# Substitutions in a minibinder against a YCII-related protein

The target is a YCII-related domain-containing protein from the Sinorhizobium/Ensifer group.

Target sequence: MNYLCQIWFETSAIEELSEEQQQKLTSDCRAYDDGLAEGGHLILAQALRAPATAKTVRTRDGKISVTDGPLAEIKEFLGGIILFRAESMDEALHIASRSPLARFAASFASGLQSLPARTRAAL

Starting binder sequence: SEEDEEAEELREVLIEEAKEFAEENPGEEKSMVARILAEGLIQLFKRQNDTPEASLGQLEQVLDALAES

This is the structural model for those sequences.
Amino acid sequence: MNYLCQIWFETSAIEELSEEQQQKLTSDCRAYDDGLAEGGHLILAQALRAPATAKTVRTRDGKISVTDGPLAEIKEFLGGIILFRAESMDEALHIASRSPLARFAASFASGLQSLPARTRAAL
Amino acid sequence: SEEDEEAEELREVLIEEAKEFAEENPGEEKSMVARILAEGLIQLFKRQNDTPEASLGQLEQVLDALAES
């Protein structure tokens, strides 16, 4: 069964990391992802940039606008996703809890879910 | 209220972007992930009362990553 883990950060938790701590976190995440891939669990792992570096595109009444950067007062943001295979929710929780990013999650339980089995009804 | 209207406008924008992604990137799993993340961003927006621009920017990052995977 496939599982999606969304990793939502509190901005302050990430800002407290030194450059050395950030480098170690990046290295630990790569090792974690490699381990999942080697075990046949990994489908996709993606770290996301903080919203301050993103451009914003908006369509209103058929008009498109582009602005630089998000607003400065974001309290939580999506820091990453992991899509992976596991045999049960218990295994999925074990896998997700070992992510180096788990300690930064604002709400870890809301970030892990099974992807629904396809219904045979229309999709 | 203005906040409720803004949340509904954001929902429309994020859902439409996820639909466009699904049309451009065949794959049930990618489109399912896109819809789940769009909904999560809408719920975060409602909880934090942030700006729609932040939510849209994060969705676009995820969609770019999914397209490249």

All structures and binding effects described here are inferred by computation, not measured.

## 1. Position 58

The starting binder is the first template, the design against which a mutant is judged. The first substitution is Q to W at position 58, in helix 3, where glutamine touches target P51 and L78 and hydrogen-bonds to the L78 backbone. If the binder undergoes this change, its complex is predicted to form less readily, so the template stays. No reliable binding arrangement emerges. The bulky indole probably cannot reproduce the amide's fit against the backbone.

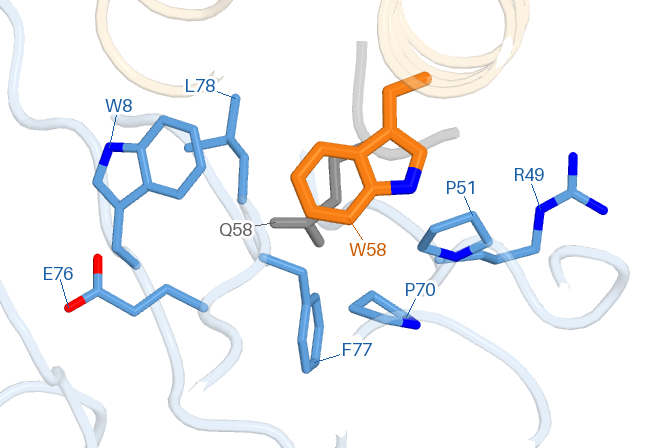
Q to W at binder position 58 near target R49, P51 and L78, with the old side chain gray, the new one orange and target residues blue. Only one of the repeated predictions is pictured each time, with dashes for its possible hydrogen bonds; the text counts only contacts that most of the models share.

## 2. Positions 52 and 58

Consider P to I at position 52, a helix 3 residue with no lasting target contact, together with Q to K at position 58, the partner of target P51 and L78. The pair greatly worsens predicted binding and is dropped. The mutant's placement is uncertain. Lysine cannot accept a hydrogen bond as glutamine can, and losing proline may alter the start of the helix; either could be responsible.

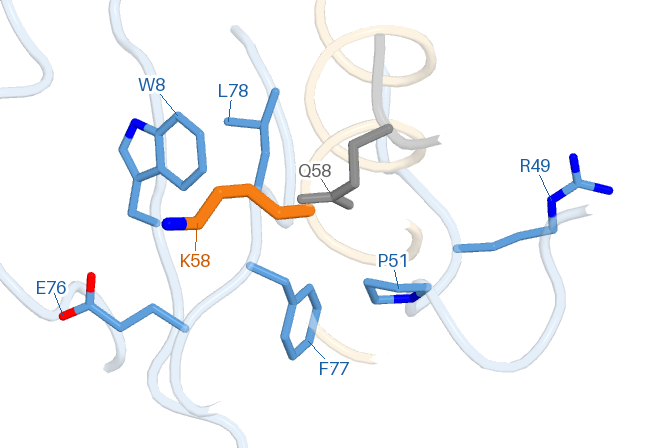
Q to K at binder position 58, overlaid on the template's pose near target R49, P51 and L78.

## 3. Position 29

The next substitution is E to L at position 29, in helix 2, where glutamate hydrogen-bonds to target N2. This mutant is predicted to be a much stronger binder and becomes the template. Leucine still touches N2 and also reaches target L83 and L115. Covering these nonpolar side chains, with no charge to strip of water, probably outweighs the lost hydrogen bond.

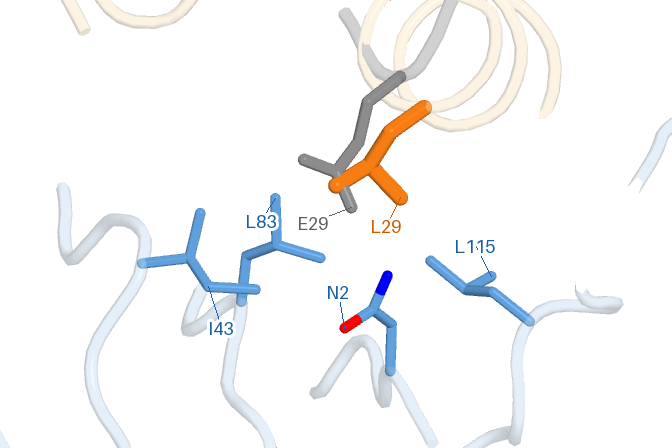
E to L at binder position 29, with target N2, I43, L83 and L115.

## 4. Position 41

Binder L41, in helix 2, rests against target W8. When L to H at position 41 is applied, contact with the target is expected to weaken sharply, and the template is retained. The modelled complex has no dependable geometry. A polar, flat imidazole is probably a poor replacement for leucine against the indole.

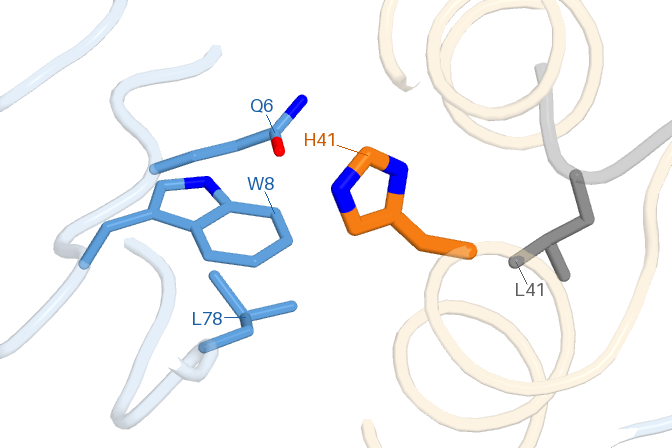
L to H at binder position 41, with target Q6, W8 and L78.

## 5. Positions 35 and 48

This mutant combines R to Q at position 35 with Q to H at position 48, both in helix 2. R35 has no regular target partner, while Q48 touches target I74 and hydrogen-bonds to the backbone of K75 and E76. With both substitutions, the complex should form less readily, so neither is kept. Q35 stays clear of the target. H48 touches and hydrogen-bonds to E76, but the backbone bonds disappear, a plausible though unisolated cause.

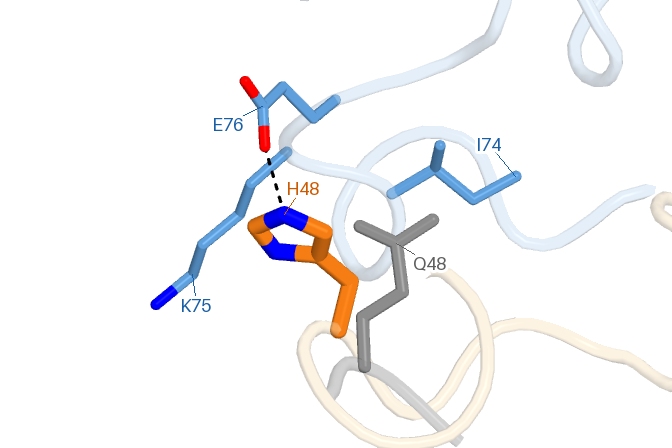
Q to H at binder position 48, with target I74, K75 and E76.

## 6. Position 41

Consider L to V at position 41, which shortens the side chain lying against target W8. Predicted binding becomes far worse, and leucine stays. Valine only grazes W8. Binder V62 gains target I81, but binder A54 loses target P51, and binder Q58 loses L78 and its bond to the R49 backbone. Taken with the histidine mutant, this suggests that the position needs both nonpolar character and reach.

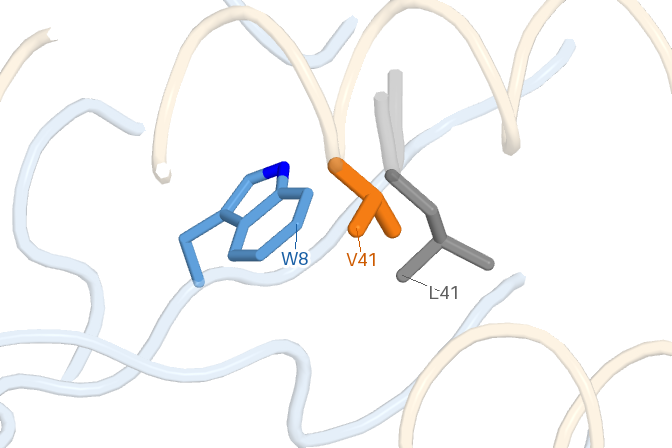
L to V at binder position 41, beside target W8.

## 7. Positions 32 and 61

Here M to F at position 32 accompanies Q to N at position 61. M32, in helix 2, touches target L115 and P116; Q61, in helix 3, touches target L48 and R49 and hydrogen-bonds to the R49 backbone. The mutant is a far weaker binder in prediction and is set aside. No trustworthy pose is found. The rigid ring may fit poorly, or the shorter amide may miss the backbone.

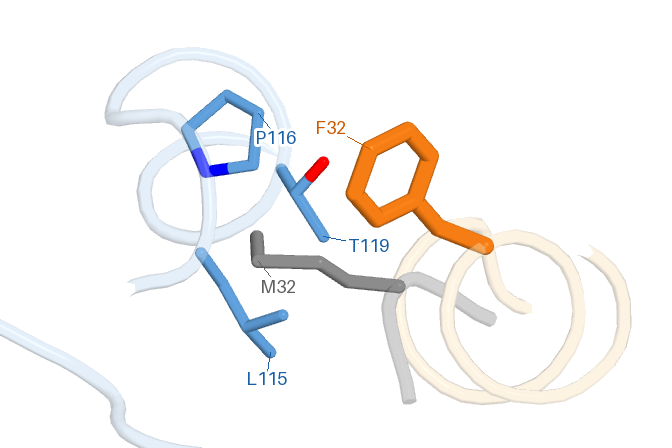
M to F at binder position 32, with target L115, P116 and T119.

## 8. Positions 32 and 37

In helix 2, M32 meets target L115 and P116, and L37 meets target Q6 and I81. When M to E at position 32 and L to I at position 37 are applied, contact should strengthen, making this mutant the template. E32 lies against target L112, while I37 keeps Q6 and exchanges I81 for L78. Isoleucine's branching may suit this strand surface, and glutamate may suit a partly exposed site, but their contributions cannot be separated.

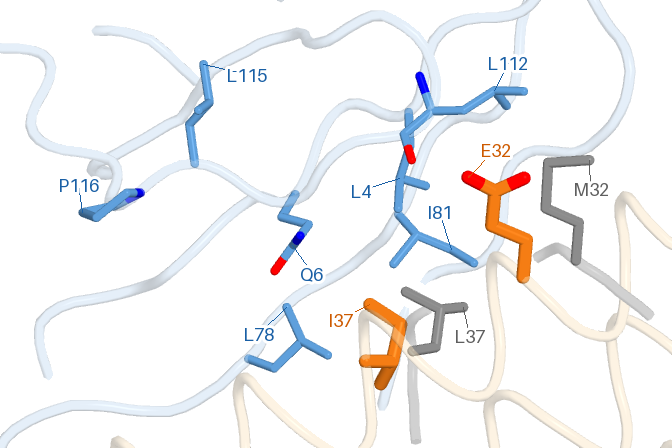
M to E at binder position 32 and L to I at position 37, with target Q6, L78, I81, L112, L115 and P116.

## 9. Positions 29 and 37

The substitutions are L to H at position 29, which now touches target N2, L83 and L112, and I to Y at position 37, which touches target Q6 and L78. If the binder undergoes both, its complex is expected to form far less readily, and the template stands. The mutant finds no convincing placement. Both sites trade an aliphatic side chain for a more polar ring, which may disturb close nonpolar packing.

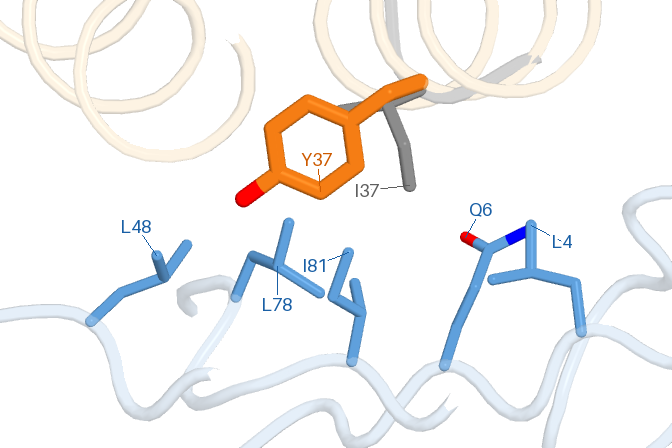
I to Y at binder position 37, overlaid on the template's pose near target L4, Q6, L78 and I81.

## 10. Positions 36 and 48

Consider I to V at position 36 with Q to G at position 48. I36, in helix 2, contacts target L4 and Q113, and Q48 hydrogen-bonds to the backbone of target K75 and E76. The combination markedly worsens computed binding and is discarded. V36 touches target G111 instead, and G48 holds no persistent contact. Glycine removes the bonding amide and may loosen the helix, though this mutant alone cannot assign the blame.

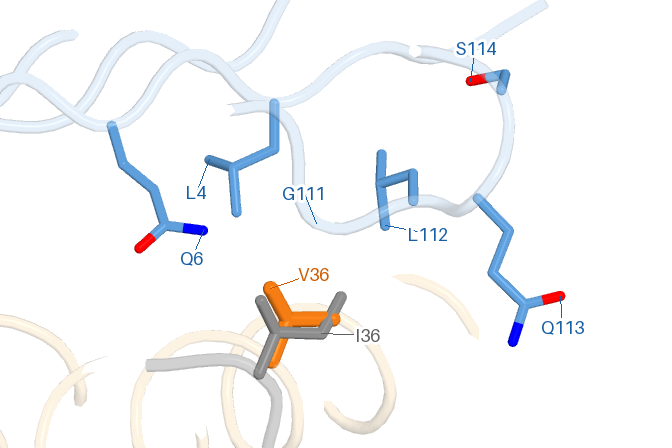
I to V at binder position 36, with target L4, G111 and Q113.

## 11. Positions 3 and 44

This mutant pairs E to L at position 3, a helix 1 site without steady target contact, with L to A at position 44, where helix 2 meets target W8 and E76. It is predicted to be about as effective a binder as the template, which is retained. L3 finds no partner, and A44 keeps only W8. Binder Q48 now leans on E76, while binder L41 loses W8. These shifts may roughly cancel.

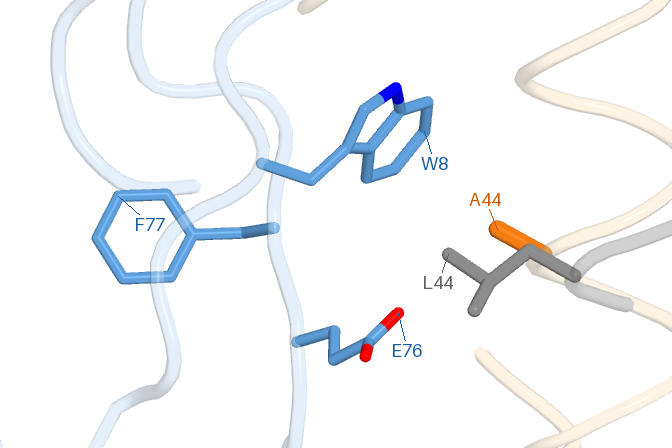
L to A at binder position 44, with target W8, E76 and F77.

## 12. Positions 44 and 51

Binder L44 touches target W8 and E76, whereas binder T51, in the loop between helices 2 and 3, has no stable contact. When L to A at position 44 and T to P at position 51 are applied, contact should strengthen, and the mutant becomes the template. The new proline nestles against target P70 and I74, and A44 keeps W8. Binder Q48 gains packing with E76, while Q58 loses its packing with L78.

Since A44 brings no net gain in the previous mutant, proline is the likelier contributor, perhaps by adding nonpolar surface and stiffening the loop. It is not tested alone, however.

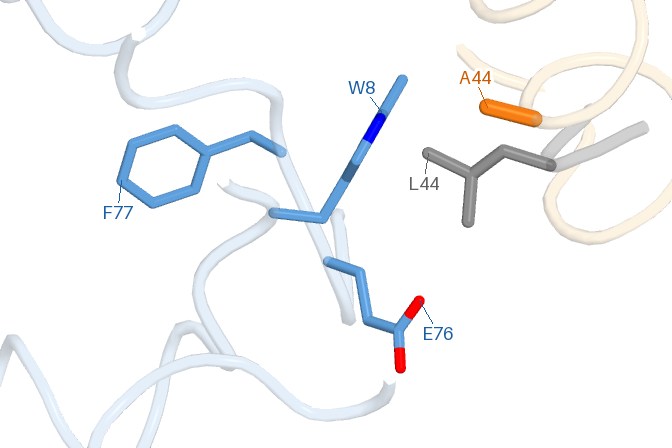
L to A at binder position 44, near target W8, E76 and F77.

## 13. Positions 48 and 58

Next come Q to G at position 48 and Q to N at position 58. Q48 touches target E76 and bonds to its backbone; Q58 touches target L48 and P51 and bonds to the backbone of R49 and L78. With both changes, the modelled complex forms far less readily, so both glutamines stay. The binder shifts, G48 loses contact, and N58 retains only L48 and the R49 bond. Binder I37 also loses L78. Weakening both polar anchors probably lets the binder slip.

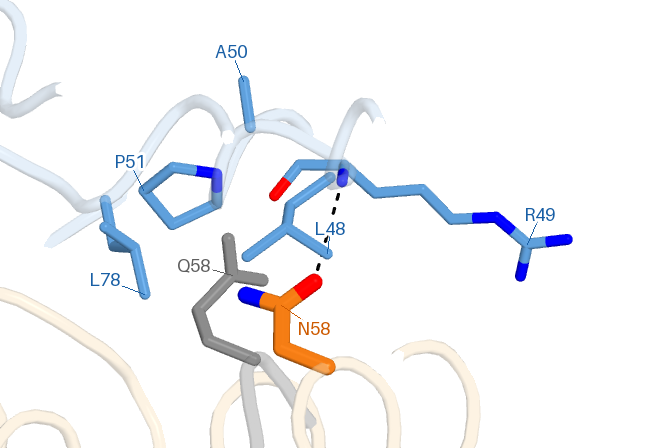
Q to N at binder position 58, with target L48, R49, P51 and L78.

## 14. Position 4

Consider D to E at position 4, a helix 1 residue with no consistent target contact. It tends to leave predicted binding alone and is not adopted. Glutamate preserves the charge and also stays off the target. Binder I37 gains contact with target L4, which this distant change does not readily explain.

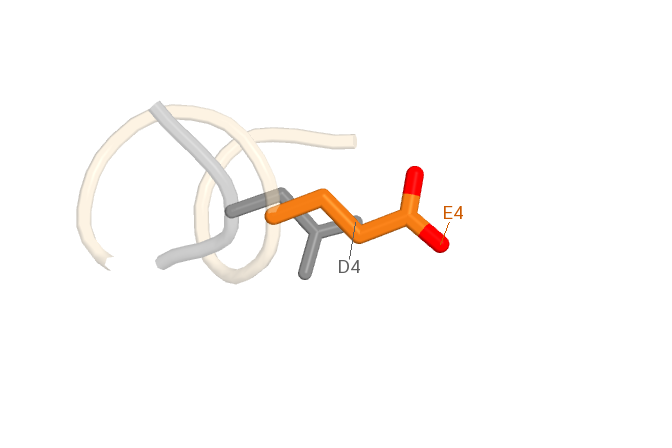
D to E at binder position 4, with no target residue near enough to draw.

## 15. Positions 29 and 47

This mutant carries L to Y at position 29, which contacts target N2, L83 and L115, and R to Y at position 47, where helix 2 forms a salt bridge with target E76. It is expected to be a much weaker binder, leaving the template in place. Y29 touches target I43 and L83, while Y47 has no lasting partner. The binder moves, its P51 losing target I74 and its Q61 losing packing with R49. Crowding at 29, the missing charge pair, or both could account for this.

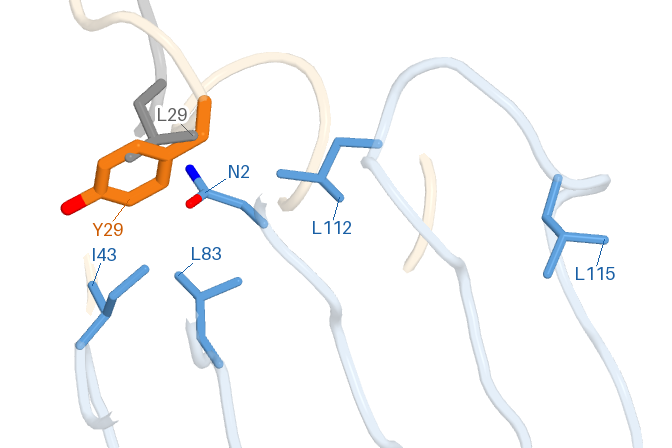
L to Y at binder position 29, with target N2, I43, L83 and L115.

## 16. Position 36

Binder I36 lies against target L4 and Q113. When I to V at position 36 is applied alone, predicted binding should persist essentially unchanged, and isoleucine is kept. Valine holds L4 but releases Q113, while binder E28 gains target R118 and binder I37 gains L4. This tolerance points to glycine at 48 as the main liability in mutant 10, although the templates differ.

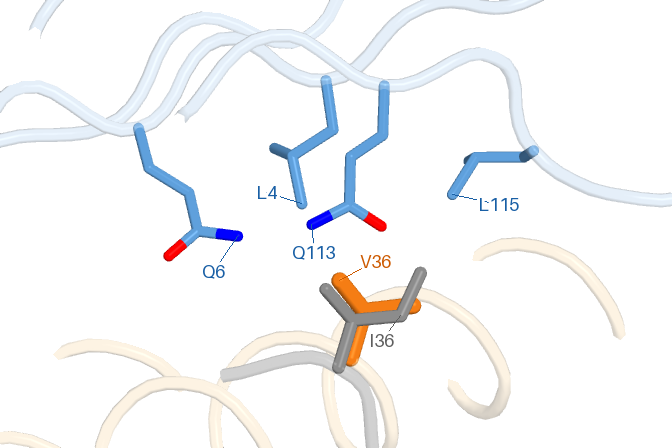
I to V at binder position 36, with target L4, Q6, Q113 and L115.

## 17. Position 58

The substitution Q to N at position 58 shortens the residue that touches target L48 and P51 and bonds to the R49 and L78 backbone. If the binder undergoes this change alone, its complex should form less readily, and the template stays. N58 keeps only its contact with L48, suggesting that the amide needs glutamine's length. The penalty is milder than in mutant 13, again implicating the loss of binder Q48 there.

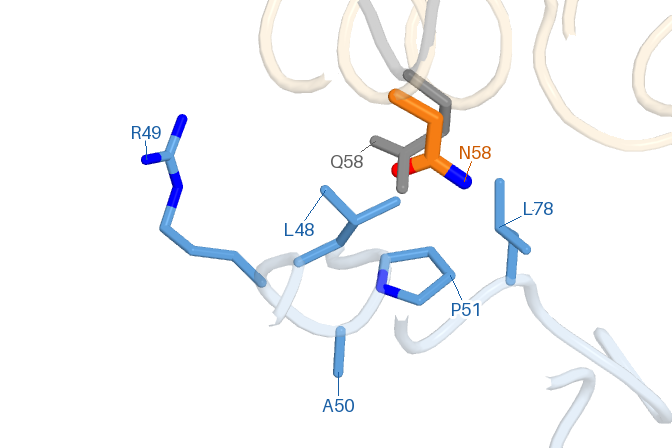
Q to N at binder position 58, beside target L48, R49, A50, P51 and L78.

## What the target favors

The best design is mutant 12, which carries L29, E32, I37, A44 and P51. It is predicted to bind far better than the starting binder, with a confidently modelled interface.

Final binder sequence: SEEDEEAEELREVLIEEAKEFAEENPGELKSEVARIIAEGLIQAFKRQNDPPEASLGQLEQVLDALAES

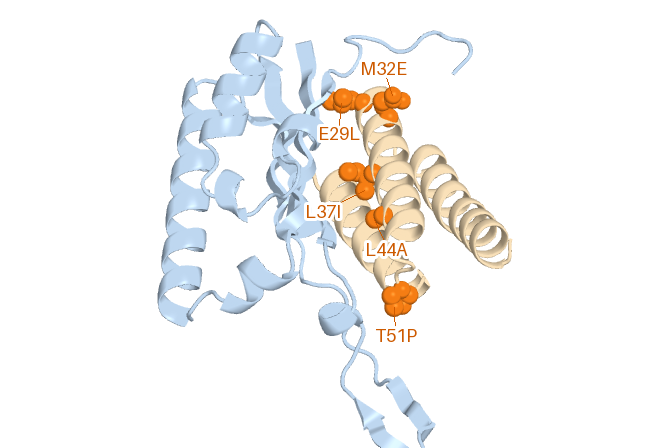
The final complex, with the target pale blue, the binder pale orange and side chains differing from the start as orange spheres.

The predictions favor aliphatic side chains along helix 2, facing the target's strands. Leucine at binder position 29, against target N2, L83 and L115, gives the clearest individual gain. Binder V33, I36 and I37 cover target L4, Q6, L78 and L83, with valine tolerated at 36. Leucine is preferred to histidine or valine at 41, although its W8 contact does not persist in the final model. Alanine suffices at 44, and proline at binder position 51 appears to suit target P70 and I74. In helix 3, binder V62, A65 and L66 extend the packing to target L48, I81, Q46 and L44, but remain untested.

The predictions also favor long polar side chains: glutamines at binder positions 48, 58 and 61 to reach the backbone of target E76, L78 and R49, and arginine at 47 to pair with E76. Of these, only Q58 is tested alone. They argue against shortening or removing these amides and against introducing rings at 29, 32, 37, 47 or 58, though most of that evidence comes from paired substitutions.